Designing an antibody against a ribonuclease P protein

A lone phenylalanine stands out among the lysines, arginines and small aliphatic residues of this binding site. It belongs to the protein component of ribonuclease P from Prevotellaceae, and the binder is an antibody Fv with a heavy and a light chain. All structures and binding effects here are computed estimates, untested by experiment.

Target sequence, possibly a single domain: MERTVHRLTFPKRERMVSQRQIDELFGGGHSSSLAAYPLRAVFLKKERQQGDSPVQLLISVPKKRFHHAVDRNRVKRQIREGWRSHQQVLREALPSDQQLLVALVWLSDQHLLTNEVENRVVSLIQRISEKL

Starting design: VH: EVQLVESGPGLVQPSQSLSITCTVSGFDLDILGIHWVRQSPGKGLEWLGVIDFVGKTYYNAAFISRLSITKDNSKSQVFFKMNSLQPNDTAVYYCDREDVVTGGLYYWGQGTLVTVSA VL: DVLMTQSPLSLPVSLGDQASISCRSSQTLLDDDDDNYLEWYLQKPGQSPKLLIYKASNRFYGVPDRFSGSGSGTDFTLKISRVEAEDLGVYYCFQSLGDRYTFGGGTKLEIK

Backbone model:
Amino acid sequence: MERTVHRLTFPKRERMVSQRQIDELFGGGHSSSLAAYPLRAVFLKKERQQGDSPVQLLISVPKKRFHHAVDRNRVKRQIREGWRSHQQVLREALPSDQQLLVALVWLSDQHLLTNEVENRVVSLIQRISEKL
Amino acid sequence: EVQLVESGPGLVQPSQSLSITCTVSGFDLDILGIHWVRQSPGKGLEWLGVIDFVGKTYYNAAFISRLSITKDNSKSQVFFKMNSLQPNDTAVYYCDREDVVTGGLYYWGQGTLVTVSA
Amino acid sequence: DVLMTQSPLSLPVSLGDQASISCRSSQTLLDDDDDNYLEWYLQKPGQSPKLLIYKASNRFYGVPDRFSGSGSGTDFTLKISRVEAEDLGVYYCFQSLGDRYTFGGGTKLEIK
């Protein structure tokens, strides 16, 4: 069953959609980065504003890595499953007055098995939590 | 904050090569790609090419035989080289960072004017 | 290569008028993700170009709602509902489908 990446298993409140937040994450100079090839995490801990979700995620599977949407959506689904099942570790490590912005960026033009992608997401989540 | 600064020679003689350095700050080159665009009075804006975050390049077909884009992630620099310049290559040359979400060219350098003498 | 044709080349208007700029591509810009990879930029005198519209119809952050983009496939339109003095400049459409990108030739908006 295929559905759009924005609607299926990833609640809207956990998606990073604010251009202000995205600019802060990639352009503010205060973000940290970790790699578990073919994923790279960029993340930023900041003060939480009223109404913000404690953790927000952007998943980027660039069009230049996969020309066809079905391939990009397959990778996004794999990443979301690993994230969804393990992101609680980040919520528990994060102080209640803080927000965590995370981007997961796919670096390869090759597919991996679902368990391989999930293992990288889990590894990144654990390593991020240790830096919170 | 994100900044892109182009540094080039200003004046180039016909048939010589052009080299421009784009120095970036506020983001990592191993995460985001850098595009090159020029603007001339006769032709307006022309997209020239891109080097993506893993170092793969794509060029405008009209320039592919004489254009080379490379980078050094550790120096936060992207290098633009174009061979065999002629007077109609006189233009302002920009380096640009793509936006992660929109895919558009959101961050532009100030541009550097390159004049090819007649 | 994808050719991008804009019309008109020059568009004189009075303040408060609606303006409409057309862009046509030689190939469809609609991808299999149902998005059109067409952007609009404005370059004001003495400035670098600025993104107005992405994916044919989405206003970029901070762009006034008097700007709207429409169209799909090969035919696209940018409309300005009430032209203001700050809208003066050259408008470019831009295709970003695939690996190689193309600007249109530009439309100069001139205010009388």
């Amino acid at each position: 069953m295929e559905r759009t990446v924005h609607r299926l298993t990833f609640p809207k409140r956990e998606r990073m959609v604010s251009q202000r937040q995205i600019d802060e994450l990639f352009g503010g100079g205060h973000s940290s980065s970790l790699a578990a090839y073919p994923l790279r995490a960029v993340f930023l801990k900041k003060e939480r504003q009223q109404g913000d979700s404690p953790v927000q995620l952007l998943i980027s599977v660039p069009k230049k890595r996969f020309h066809h949407a079905v391939d990009r959506n397959r990778v996004k689904r794999q990443i979301r499953e690993g994230w969804r099942s393990h992101q609680q570790v980040l919520r528990e490590a994060l102080p209640s007055d803080q927000q965590l912005l995370v981007a997961l960026v796919w670096l390869s033009d090759q597919h991996l098995l679902t368990n391989e992608v999930e293992n990288r997401v889990v590894s990144l989540i654990q390593r991020i939590s240790e830096k919170l | 904050e994100v900044q892109l600064v182009e540094s080039g020679p200003g004046l180039v003689q016909p048939s010589q090569s052009l080299s421009i350095t784009c120095t970036v700050s506020g983001f990592d080159l191993d995460i985001l790609g850098i595009h090159w665009v020029r603007q001339s009075p006769g032709k307006g804006l022309e997209w020239l090419g891109v080097i993506d975050f893993v170092g793969k390049t794509y060029y405008n077909a009209a320039f592919i035989s004489r254009l080379s884009i490379t980078k050094d992630n550790s120096k936060s620099q992207v290098f633009f080289k174009m061979n065999s310049l002629q007077p109609n290559d006189t233009a302002v040359y920009y380096c640009d960072r793509e936006d992660v979400v929109t895919g558009g060219l959101y961050y532009w350098g100030q541009g550097t004017l390159v004049t090819v003498s007649a | 290569d994808v050719l991008m044709t804009q019309s008109p080349l020059s568009l004189p208007v009075s303040l408060g008028d609606q303006a409409s700029i057309s862009c046509r591509s030689s190939q469809t810009l609609l991808d299999d993700d149902d998005d059109n990879y067409l952007e609009w930029y404005l370059q004001k005198p003495g400035q670098s170009p600025k993104l107005l519209i992405y994916k044919a119809s989405n206003r970029f952050y901070g762009v006034p709602d008097r700007f709207s983009g429409s169209g799909s496939g090969t035919d696209f339109t940018l409309k300005i509902s009430r032209v203001e003095a700050e809208d003066l400049g050259v408008y470019y459409c831009f295709q970003s489908l695939g690996d190689r990108y193309t600007f249109g030739g530009g439309t100069k908006l001139e205010i009388k």

Residues are numbered sequentially along each chain. Each variant is compared with the baseline, the best design so far, which is initially the starting design.

Would light Asp33Glu compromise the binder's hold on the target? Prediction: yes, it probably would, so the baseline stays. In CDR-L1, Asp33 rests against target Ala69 and forms a salt bridge with target Arg72. Glutamate keeps the charge but adds a methylene, and the variant has no reliably modeled pose. The shorter acid may suit the spacing to this helix better.

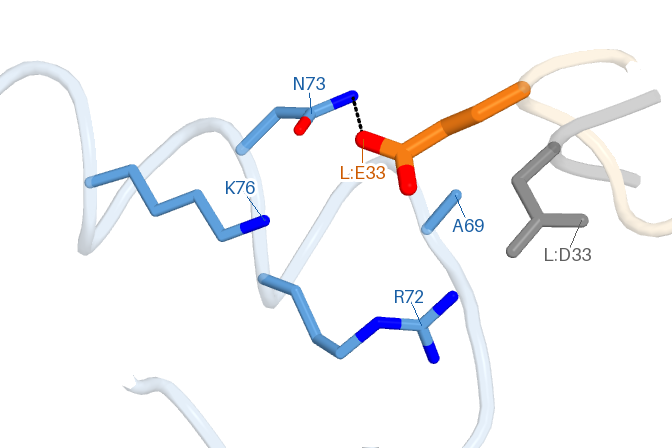
Light Asp33Glu near target Ala69 and Arg72, with the old side chain gray, the new one orange and target residues blue. Only one of the repeated predictions is pictured each time, with dashes for its possible hydrogen bonds; the text goes by what most predictions agree on, which may be fewer bonds.

What is the expected binding outcome of heavy Asp30Arg? Prediction: improved binding, and the mutation enters the baseline. This CDR-H1 position trades a salt bridge with target Arg40 for a like charge beside it, which would ordinarily be a cost. Elsewhere, heavy Val2 gains a backbone hydrogen bond with target Gly27, and heavy Lys56 pairs with target Asp109 while also nearing target Arg65. Heavy Tyr107 loses its hydrogen bond to target Asp23. These mixed shifts do not clearly explain the gain.

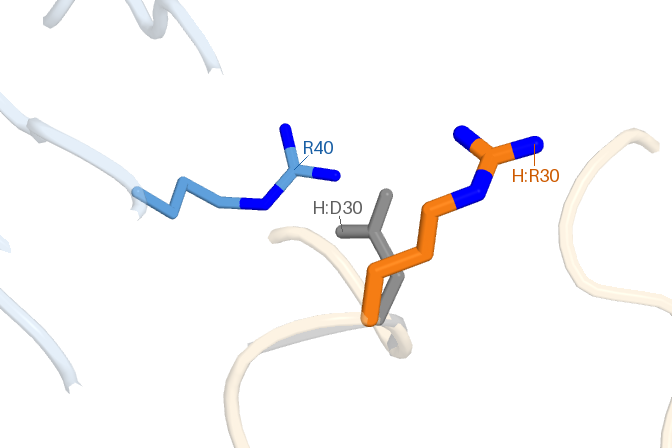
Heavy Asp30Arg beside target Arg40.

Does heavy Gly26Ser favor binding or disfavor it? Prediction: it favors binding and is carried forward. The CDR-H1 glycine only grazes the target from Phe26 to Gly29. Serine packs against target Gly27 and makes a backbone hydrogen bond with target Gly29, perhaps because a less flexible residue steadies the binder against this glycine-rich loop. Heavy Arg30 also gains packing on target Arg40 and heavy Val100 on target Leu58, while light Asp32 loses its packing on target Ala69.

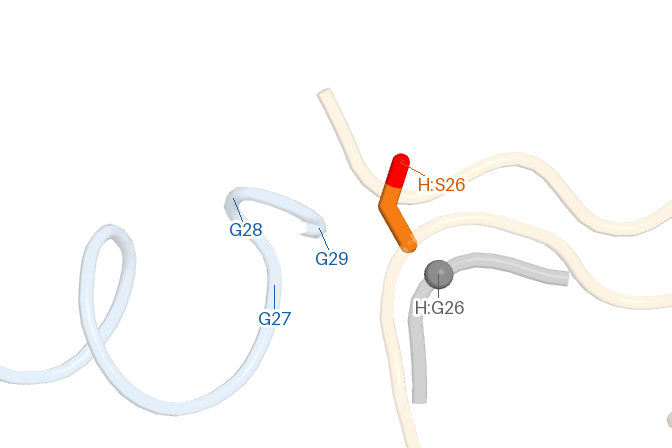
Heavy Gly26Ser beside target Gly27, Gly28 and Gly29.

Would light Tyr37Gln loosen the binder's grip? Prediction: yes, severely, and the baseline keeps tyrosine. The CDR-L1 ring lies against target Lys63, whereas glutamine hardly reaches it. An aromatic face can support a lysine's long hydrocarbon stem, and losing that support may unsettle the wider interface. Several other contacts disappear, including the backbone bond from heavy Ser26 to target Gly29, although heavy Asp28 gains a salt bridge with target Arg40.

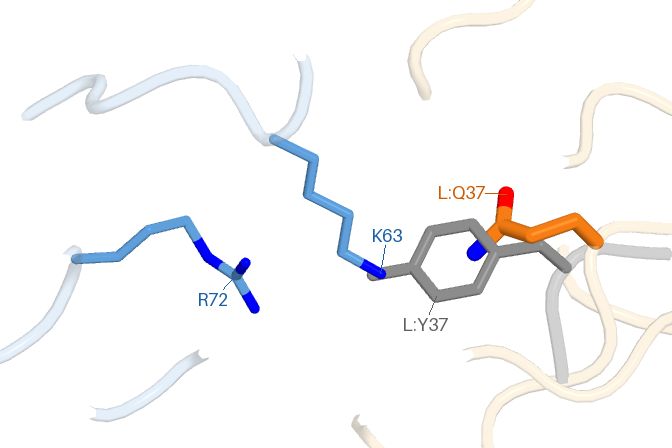
Light Tyr37Gln near target Lys63 and Arg72.

What outcome is expected from light Tyr37Trp? Prediction: diminished binding, so tyrosine stays. Tryptophan still packs on target Lys63, and the backbone of light Ser96 gains a hydrogen bond to that lysine. However, heavy Ser26, Leu32 and Tyr106 lose contacts with target Gly29, Phe26 and Asp23, respectively. The larger ring may shift how the antibody sits. Together, the two variants at this position suggest that both an aromatic face and its size matter.

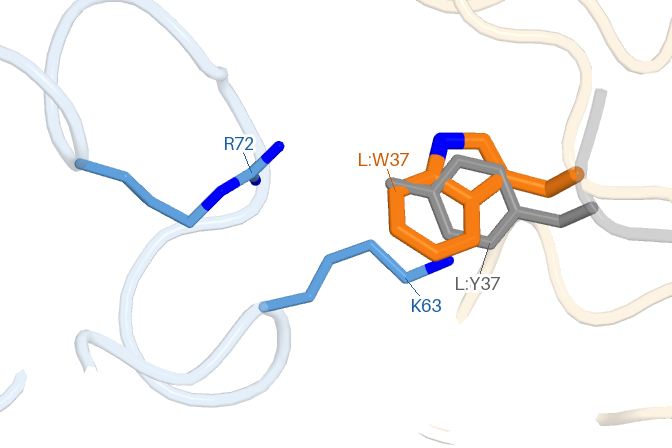
Light Tyr37Trp near target Lys63 and Arg72.

Does heavy Phe53Met help binding or hinder it? Prediction: it helps greatly, and methionine joins the baseline. In CDR-H2, phenylalanine packs against target Pro62, Arg65 and Leu107. Methionine keeps the proline and leucine contacts and gives up the arginine, while heavy Tyr107 recovers its hydrogen bond to target Asp23. A flexible nonpolar chain may fit this patch more comfortably than a rigid ring, though the contacts alone do not account for so large a gain.

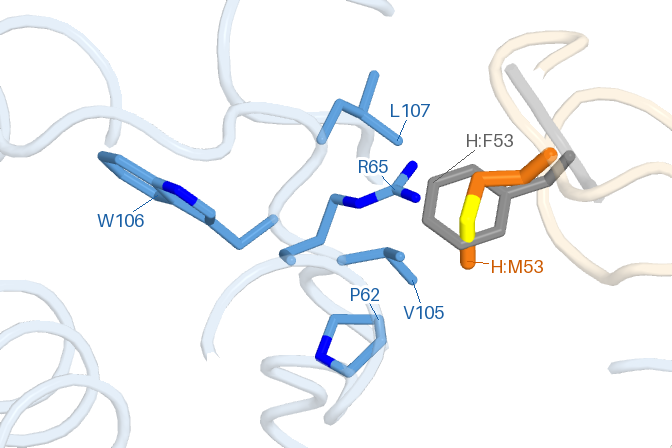
Heavy Phe53Met among target Pro62, Arg65, Val105 and Leu107.

Would heavy Val101Ile weaken the hold on the target? Prediction: unlikely; the hold probably stays about the same, and valine is kept. Both side chains pack from CDR-H3 against target Ile22 and Leu58. There appears to be room for the extra methyl group, but it finds no new partner.

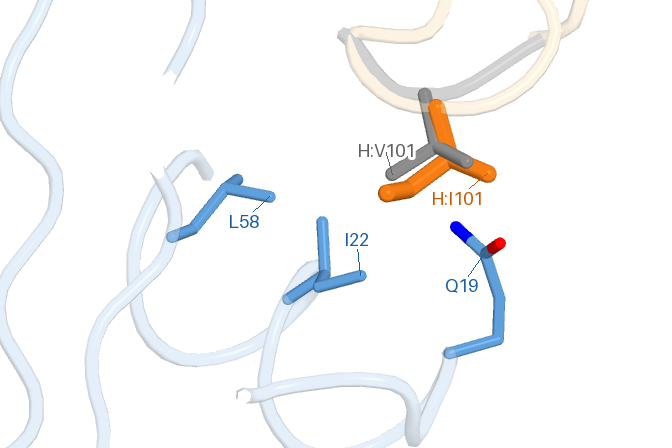
Heavy Val101Ile near target Gln19, Ile22 and Leu58.

What is the likely effect of heavy Leu32Ile? Prediction: essentially unchanged binding, leaving the baseline as it is. The CDR-H1 leucine only brushes target Phe26, while isoleucine packs against it. Heavy Met53 also reaches target Val105, but heavy Val100 loses target Leu58. The nonpolar contacts seem to be redistributed without a net benefit.

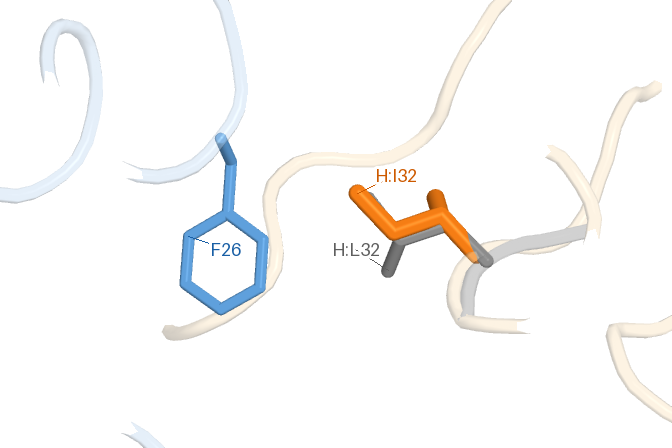
Heavy Leu32Ile beside target Phe26.

Does heavy Ser26Val favor binding or disfavor it? Prediction: neither, it seems, so serine remains. In this baseline serine packs on target Gly27, and valine extends the contact to target Gly29. Gains elsewhere, including a salt bridge from light Asp31 to target Arg72, come with losses, including the bonds from light Asp99 to target Lys64. Either small side chain appears to serve, consistent with the idea that replacing the flexible glycine is what counts.

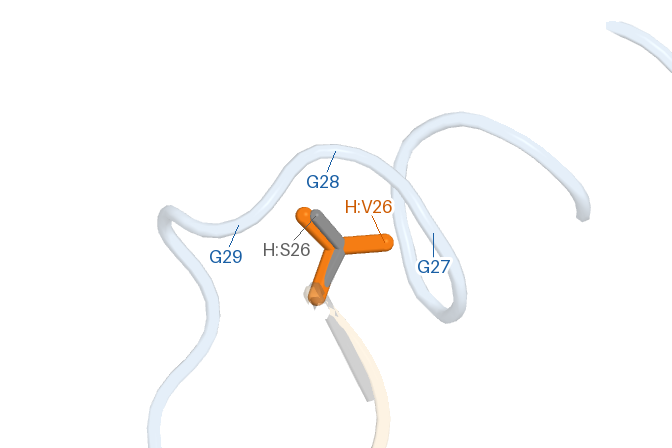
Heavy Ser26Val beside target Gly27, Gly28 and Gly29.

Would heavy Tyr58Phe compromise the binder's hold? Prediction: probably not; binding is about level, and tyrosine is retained. Both rings pack from CDR-H2 against target Lys64, and heavy Val2 gains a backbone hydrogen bond with target Gly27 in the variant. The hydroxyl seems to contribute little.

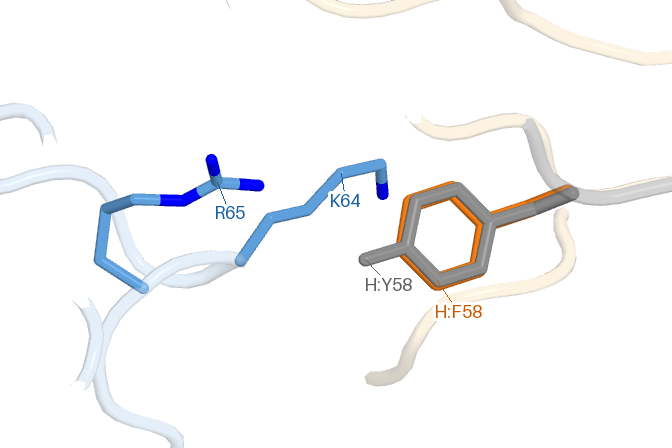
Heavy Tyr58Phe near target Lys64 and Arg65.

What is the expected binding outcome of heavy Asp52Tyr? Prediction: sharply diminished binding, and the mutation is dropped. This CDR-H2 aspartate forms a salt bridge with target Arg65. With tyrosine, the modeled complex has no dependable arrangement, so its new contacts cannot be read. The mutation removes a complementary charge and adds a bulky ring, and either could be responsible.

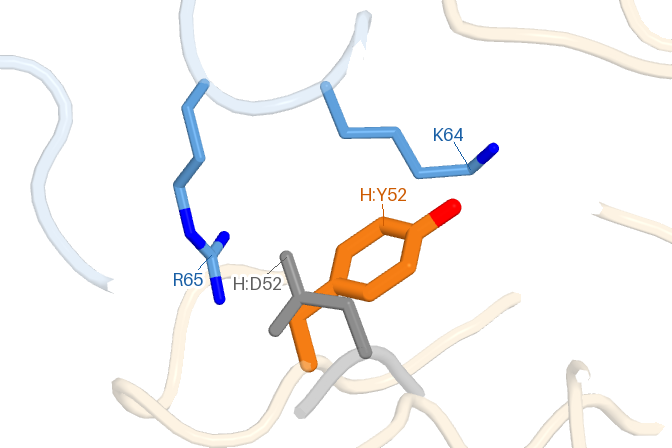
Heavy Asp52Tyr near target Lys64 and Arg65.

Does heavy Val101Glu help binding or hinder it? Prediction: apparently neither, and the baseline keeps valine. Glutamate still packs on target Leu58, plausibly through its methylenes, but no longer on target Ile22. The light chain's contacts also shift, with Asp31 exchanging target Lys63 for Arg72 and Asp99 losing target Lys64. Since valine, isoleucine and glutamate fare alike, this position may be open enough for a charge to reach water.

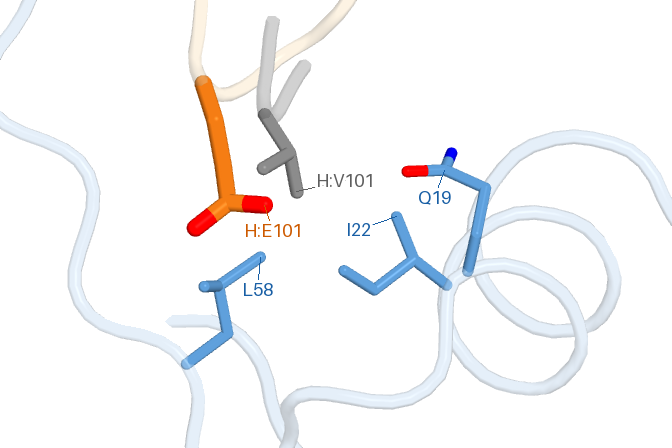
Heavy Val101Glu near target Gln19, Ile22 and Leu58.

Would heavy Asp99Asn loosen the binder's grip? Prediction: unlikely; the grip is about the same, and aspartate stays. In CDR-H3, the aspartate hydrogen bonds to target Gln19 but sits close to the like charge of target Asp23. Asparagine makes no lasting target contact, and light Tyr54 picks up a hydrogen bond to Gln19. Relief from repulsion may roughly offset the lost bond, though nonpolar contacts shift too.

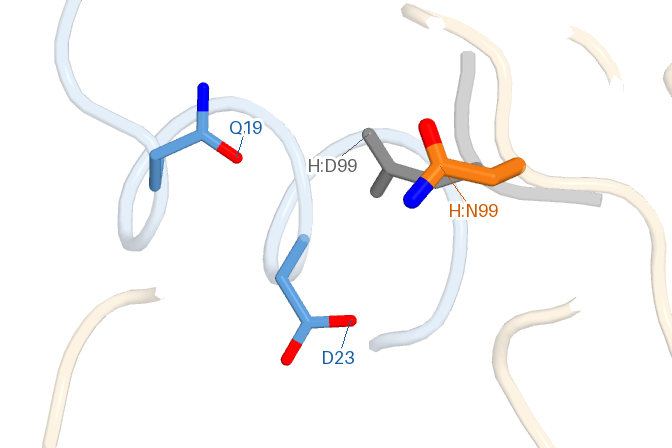
Heavy Asp99Asn near target Gln19 and Asp23.

What outcome is expected from light Phe60His? Prediction: probably unchanged binding, so phenylalanine is kept. The phenylalanine, at the edge of CDR-L2, packs on target Gln19, whereas the smaller, more polar histidine has no consistent partner. At target Gly27, heavy Val2 gains a backbone bond and heavy Ser26 loses its packing. The ring's contact with Gln19 appears dispensable.

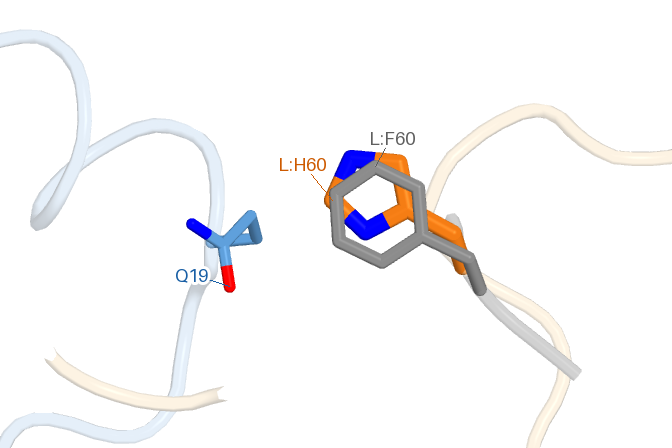
Light Phe60His beside target Gln19.

The best design overall carries heavy Gly26Ser/Asp30Arg/Phe53Met. It is predicted to bind far better than the starting design, with a confidently modeled interface.

Final design: VH: EVQLVESGPGLVQPSQSLSITCTVSSFDLRILGIHWVRQSPGKGLEWLGVIDMVGKTYYNAAFISRLSITKDNSKSQVFFKMNSLQPNDTAVYYCDREDVVTGGLYYWGQGTLVTVSA VL: DVLMTQSPLSLPVSLGDQASISCRSSQTLLDDDDDNYLEWYLQKPGQSPKLLIYKASNRFYGVPDRFSGSGSGTDFTLKISRVEAEDLGVYYCFQSLGDRYTFGGGTKLEIK

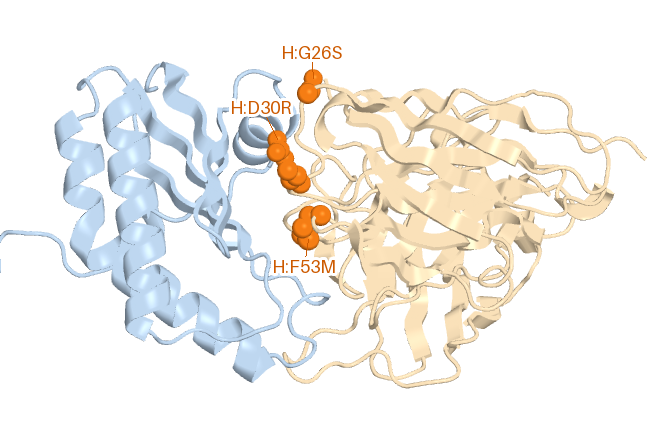
The whole final complex, with the target pale blue, the binder pale orange and side chains that differ from the start shown as orange spheres.

Along the target's basic stretch from Lys63 to Arg72, the predictions favor short acids and well-sized rings: aspartate at heavy 52 for Arg65, aspartate at light 33 for Arg72, and tyrosine at light 37 against Lys63. They disfavor a tyrosine at the first position, a longer acid at the second, and glutamine or tryptophan at the third. Against target Lys64, either tyrosine or phenylalanine serves at heavy 58.

Elsewhere, the predictions favor flexible, nonpolar methionine at heavy 53 against target Pro62 and Leu107, and serine or valine over glycine at heavy 26 beside the target's glycine loop. They also prefer arginine to aspartate at heavy 30 despite the nearby target Arg40, so charge pairing alone is an unreliable guide. Heavy Ile31 and Val100 cover target Phe26 in the final model, though neither is varied here. Heavy 32, 99 and 101 and light 60 tolerate the mutations tried, with no predicted gain.